A nanobody against an Imm26 family immunity protein

The target is an Imm26 family immunity protein from Alphaproteobacteria, possibly a single domain of it, and the binder is a 113-residue nanobody. All structures and binding effects here come from computation, not measurement.

Target sequence: MGIKVSVGDVFLLPLDANKWTIGQLVSEWESELYVCVFDKMVETNVIDVRELDFLNLALLALTLDAKIFHGSGPIIGNYTGNISAIPQPAFKVRQSGVIYIESRDRSLTRIATQTELEVLRNRTISSPAVVEKAAQSYFGFRDWSPSFDKFSSEYAYRTCNFLHTKH

Starting nanobody: QVQLQESGGGLVQPGGSLRLSCAASGTFISLINIGWYRQAPGKERELVASITAFGTINYAESVEGRFTISRDNVKNTLYLQMNSLKPEDTAMYYCRDIRRNSWGQGTQVTVSS

Numbering runs sequentially along each chain and follows no antibody scheme. The nanobody sits against a helix and loop spanning target Y138 to W144. Binder N33, S50, Y37 and N101 hydrogen-bond to the backbone of target Y138, F139, G140 and W144, respectively, while binder L47 packs against target F141. CDR2 also reaches target K19, D39, M41 and N56, and CDR3 forms a salt bridge with target D143. Each round alters the parent sequence, the best design so far, and is compared with it.

Round 1 tests N33L in CDR1, where the asparagine rests on target Y138 and hydrogen-bonds to its backbone. The substitution is predicted to be strongly deleterious, and no reliable binding pose emerges. Leucine is similar in size but has no amide, so the lost hydrogen bond is the likely cause.

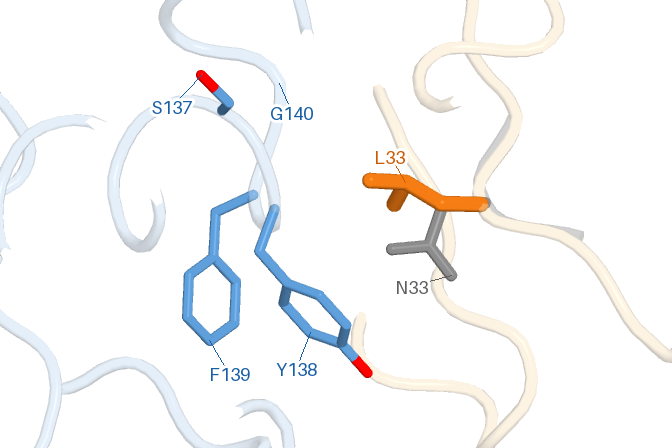
N33L beside target S137 to G140, with the old side chain in gray, the new one in orange and target residues in blue. In every panel, a dashed line is a polar contact in that particular model; some don't hold up in repeat predictions, and the text doesn't count them.

Round 2 makes R96Q in CDR3, replacing the arginine that lies against target D143 and forms the salt bridge. The prediction is strongly deleterious, with the pose left uncertain. Glutamine is polar but uncharged, which suggests that the aspartate needs a positive partner.

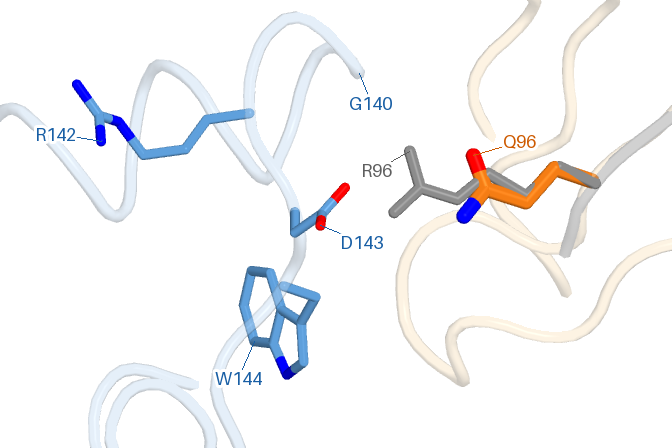
R96Q laid onto the parent's pose, near target G140, R142, D143 and W144.

Round 3 combines S50A in CDR2 with I98P in CDR3. The serine hydrogen-bonds to the backbone of target F139, and the isoleucine packs against target G140. Together they are predicted to be deleterious. A50 only grazes F139, although P98 gains a backbone hydrogen bond with target W144 and binder N58 gains one to the F139 backbone. Binder N33 and R96 lose their packing on target Y138 and D143. The missing hydroxyl or the stiffer loop could be responsible.

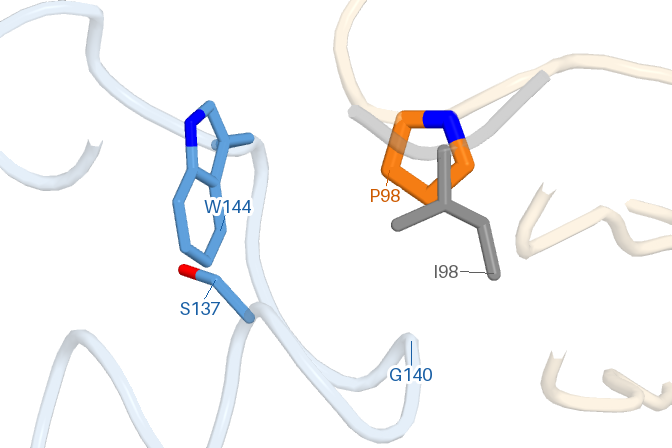
I98P with target S137, G140 and W144.

Round 4 tries F54G, removing a CDR2 ring that lies against target D39 and N56. The predicted effect is neutral, and the parent stays. The glycine backbone hydrogen-bonds to D39, while binder R96 loses its packing on target D143. The ring may gain little from such polar neighbours.

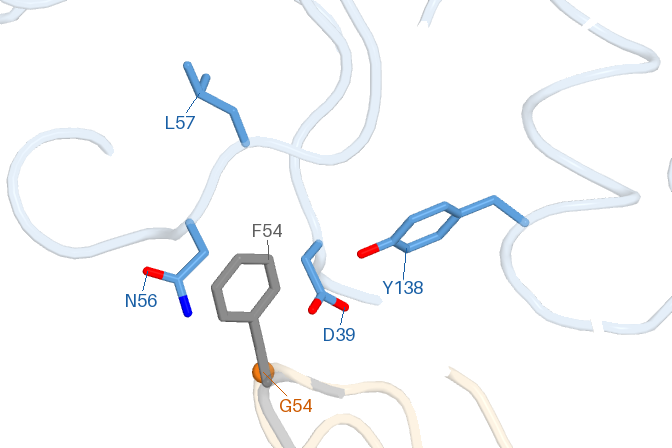
F54G with target D39, N56, L57 and Y138.

In round 5, F54L puts a branched aliphatic side chain in place of the same ring against target D39 and N56. This is predicted to be strongly deleterious, and the nanobody has no dependable pose. The contacts do not explain why leucine fares so much worse than glycine.

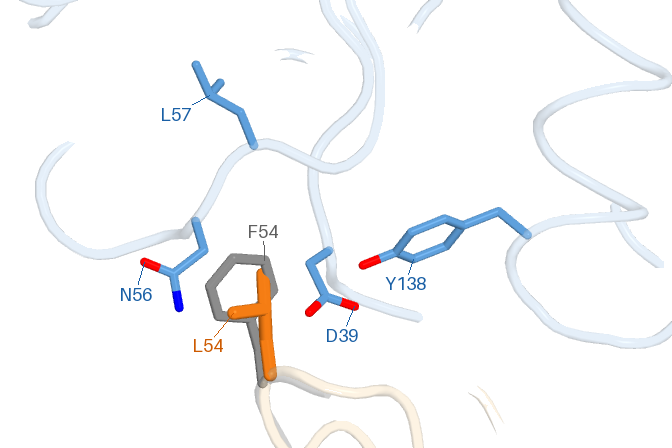
F54L with target D39, N56, L57 and Y138.

Round 6 introduces R99F in CDR3, where the arginine leans on target W144. The substitution is predicted to be beneficial and enters the parent sequence. F99 keeps the W144 contact and adds packing on target Y138. A nonpolar side chain probably suits these aromatic rings better than a charged one does.

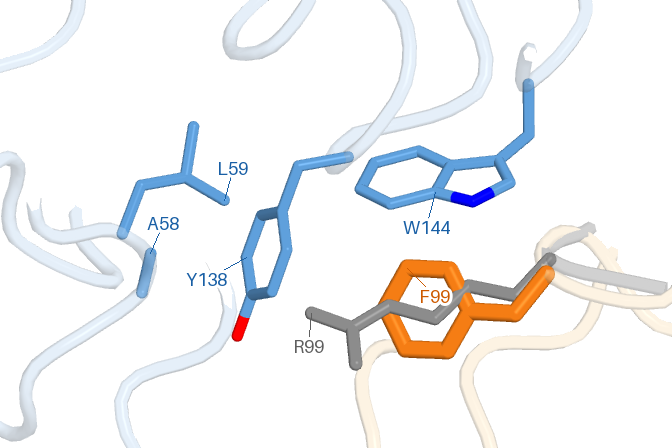
R99F with target A58, L59, Y138 and W144.

Round 7 repeats N33L with F99 now present, again replacing the asparagine that packs and hydrogen-bonds at target Y138. A strongly deleterious effect is predicted, with no trustworthy pose. The added packing on Y138 apparently cannot stand in for the amide.

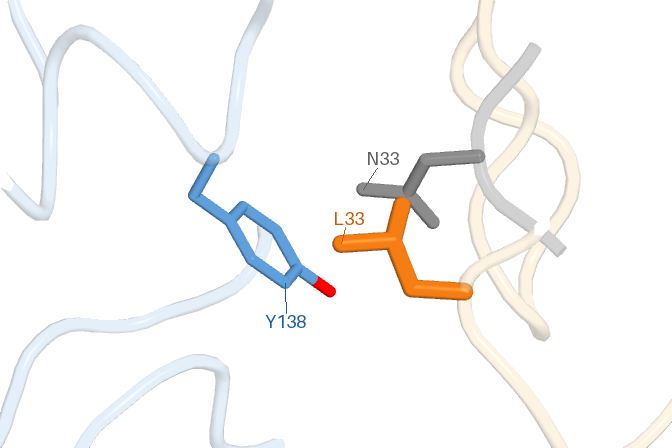
N33L beside target Y138.

Round 8 pairs T52N with R96H. The CDR2 threonine hydrogen-bonds to target D39 and nestles against D39, Y138 and F139, while the arginine pairs with target D143. The combination is predicted to be strongly deleterious and yields no reliable pose. Asparagine alters the shape in a snug spot, and histidine is short and mostly uncharged at neutral pH, so either could be at fault.

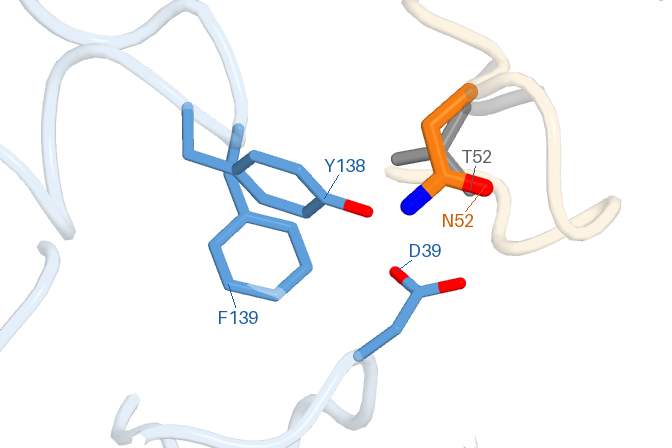
T52N laid onto the parent's pose, near target D39, Y138 and F139.

Round 9 makes I34M at a CDR1 position with no consistent target contact. It is predicted to be beneficial and is carried forward alongside F99. M34 makes no lasting contact either, so the interface does not explain the gain. This position usually faces a nanobody's core, where methionine might subtly adjust the support for neighbouring N33.

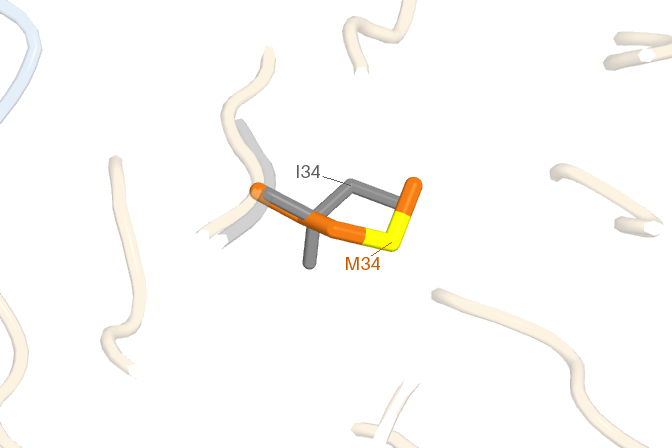
I34M, with no target residue close enough to be drawn.

Round 10 joins S50G and F54I, replacing the serine bonded to the backbone of target F139 and the ring against target D39 and N56. The predicted result is strongly deleterious, and the pose is unresolved. Glycine gives up the hydrogen-bonding hydroxyl, and isoleucine resembles the leucine of round 5, but their effects cannot be separated.

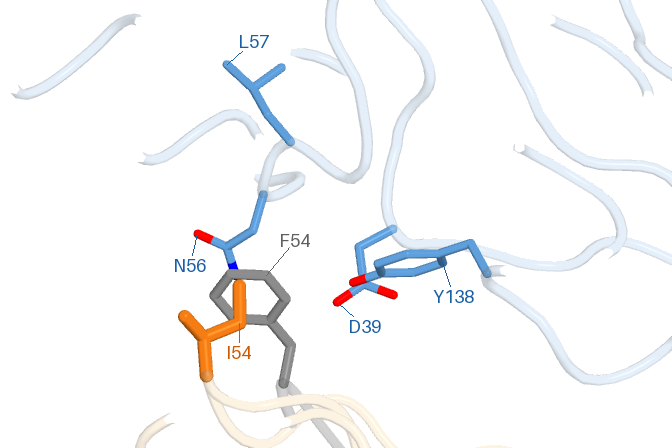
F54I with target D39, N56, L57 and Y138.

Round 11 returns to F54G, taking the ring away from target D39 and N56 in the parent that carries M34 and F99. The substitution is predicted to be neutral and is not kept. G54 makes only glancing contact with those residues, and binder T56 gains packing on target F139. The backbone hydrogen bond of round 4 is absent, so it is probably not what makes glycine acceptable.

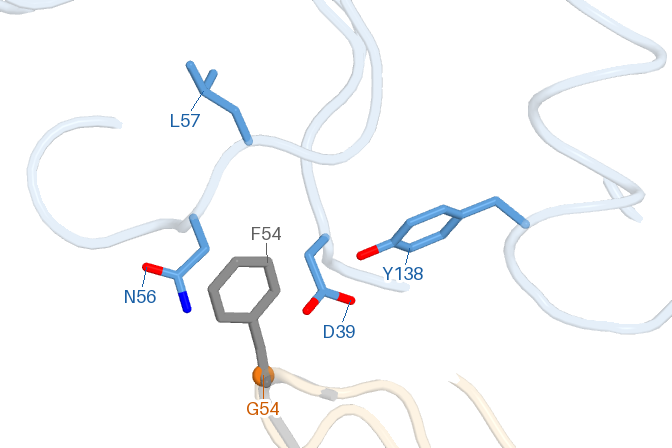
F54G with target D39, N56, L57 and Y138.

Round 12 tests T52V alone, at the threonine that hydrogen-bonds to target D39 and packs against D39, Y138 and F139. The prediction is strongly deleterious, with no settled pose. Valine nearly copies threonine's shape but swaps the hydroxyl for a methyl, which points to the hydrogen bond with D39 as the important feature.

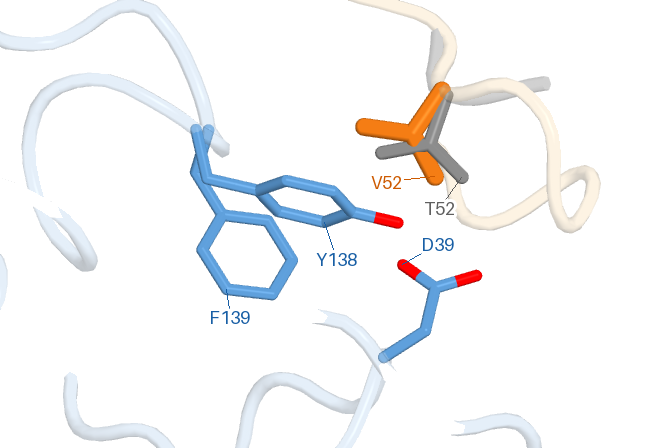
T52V laid onto the parent's pose, near target D39, Y138 and F139.

In round 13, F54Q replaces the ring beside target D39 and N56 with a flexible amide. It is predicted to be strongly deleterious. Q54 still packs on both residues and even adds a hydrogen bond to N56, so the contacts do not account for the loss. An extra hydrogen bond is no guarantee of a better design.

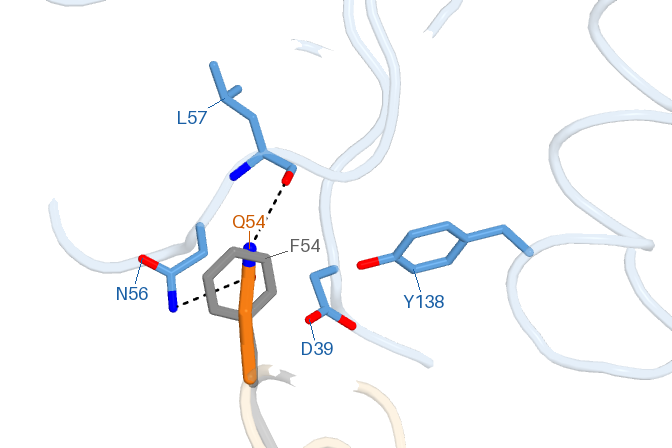
F54Q with target D39, N56, L57 and Y138.

Round 14 makes F99W, enlarging the ring that lies against target Y138 and W144. A strongly deleterious effect is predicted, and no dependable pose is found. The indole may be too bulky for the space beside these aromatic residues.

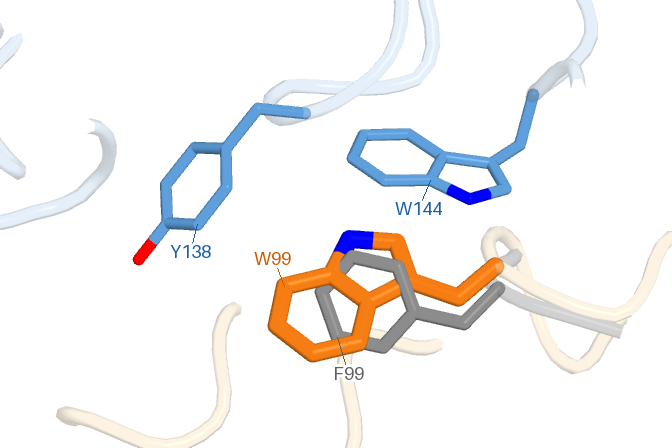
F99W with target Y138 and W144.

Round 15 combines R96K and F99M, changing the salt-bridge partner of target D143 and the ring against target Y138 and W144. The pair is predicted to be beneficial, and both join M34 in the parent sequence. K96 preserves the salt bridge, and M99 packs on the same aromatic residues. Lysine retains the charge, and flexible methionine may fit the rings more closely, but neither can be credited alone.

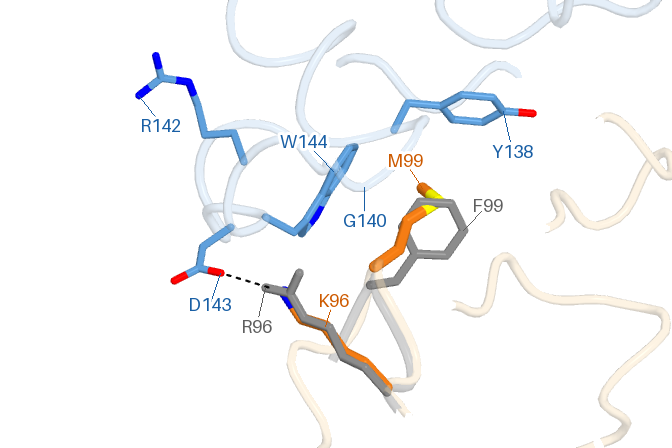
F99M and R96K with target Y138, G140, R142, D143 and W144.

Round 16 tries M99Y, replacing the methionine against target Y138 and W144. This is predicted to be deleterious, so M99 stays. Tyrosine touches the same residues, and the contacts alone do not distinguish it from methionine. Its rigid ring and polar hydroxyl may be a poorer match for the space.

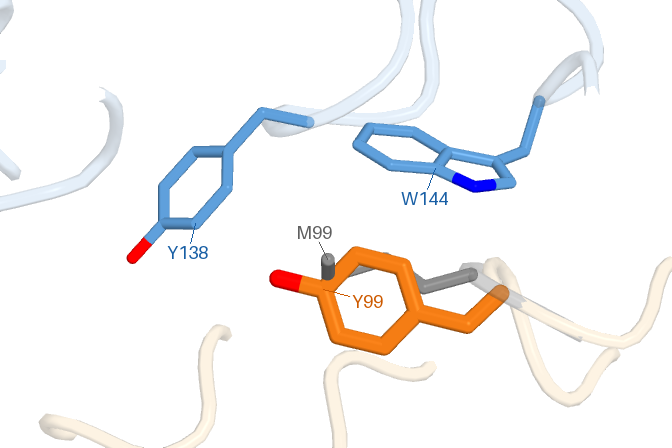
M99Y with target Y138 and W144.

Round 17 makes Y59M in CDR2, where the tyrosine's backbone hydrogen-bonds to target K19. The predicted effect is neutral, leaving the parent unchanged. M59 keeps that bond, as expected for a contact that does not use the side chain.

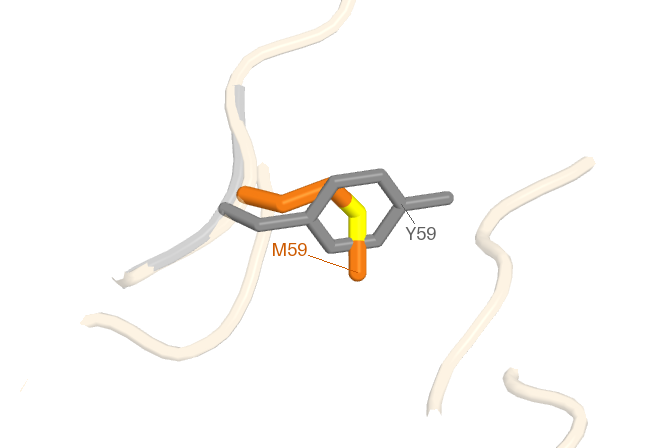
Y59M, with no target residue close enough to be drawn.

The best design comes from round 15 and differs from the start by I34M, R96K and R99M. It is predicted to bind far better than the starting nanobody, with a confidently modelled interface.

Final nanobody: QVQLQESGGGLVQPGGSLRLSCAASGTFISLINMGWYRQAPGKERELVASITAFGTINYAESVEGRFTISRDNVKNTLYLQMNSLKPEDTAMYYCKDIMRNSWGQGTQVTVSS

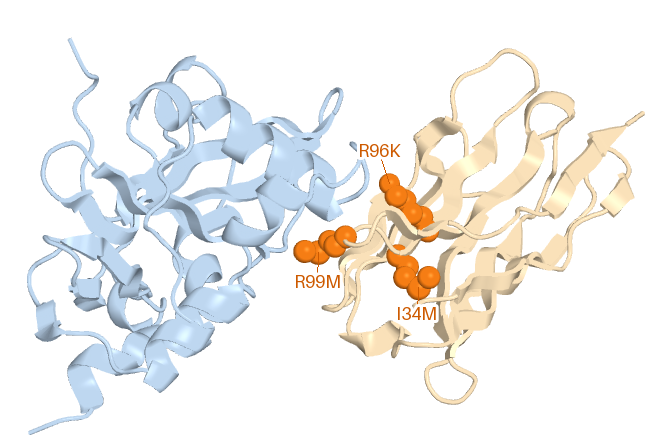
The whole final complex, with the target in pale blue, the binder in pale orange and the side chains that differ from the start as orange spheres.

Against this target, the predictions favor polar anchors alongside compact nonpolar packing. The binder does best with asparagine at 33 for the backbone of target Y138, threonine at 52 for target D39, and lysine or arginine at 96 for target D143. Serine at 50, bonded to the target F139 backbone, also looks worth keeping, although it was never changed alone. Position 99 favors a moderately sized nonpolar side chain, methionine or phenylalanine, against target Y138 and W144. Methionine is preferred at 34 despite lying off the interface, 54 accepts phenylalanine or glycine, and 59 accepts tyrosine or methionine.

The predictions argue against leucine at 33, valine at 52, loss of the charge at 96, tryptophan or tyrosine at 99, and leucine or glutamine at 54. Isoleucine at 54 and proline at 98 are also suspect, but each was tried only alongside another substitution.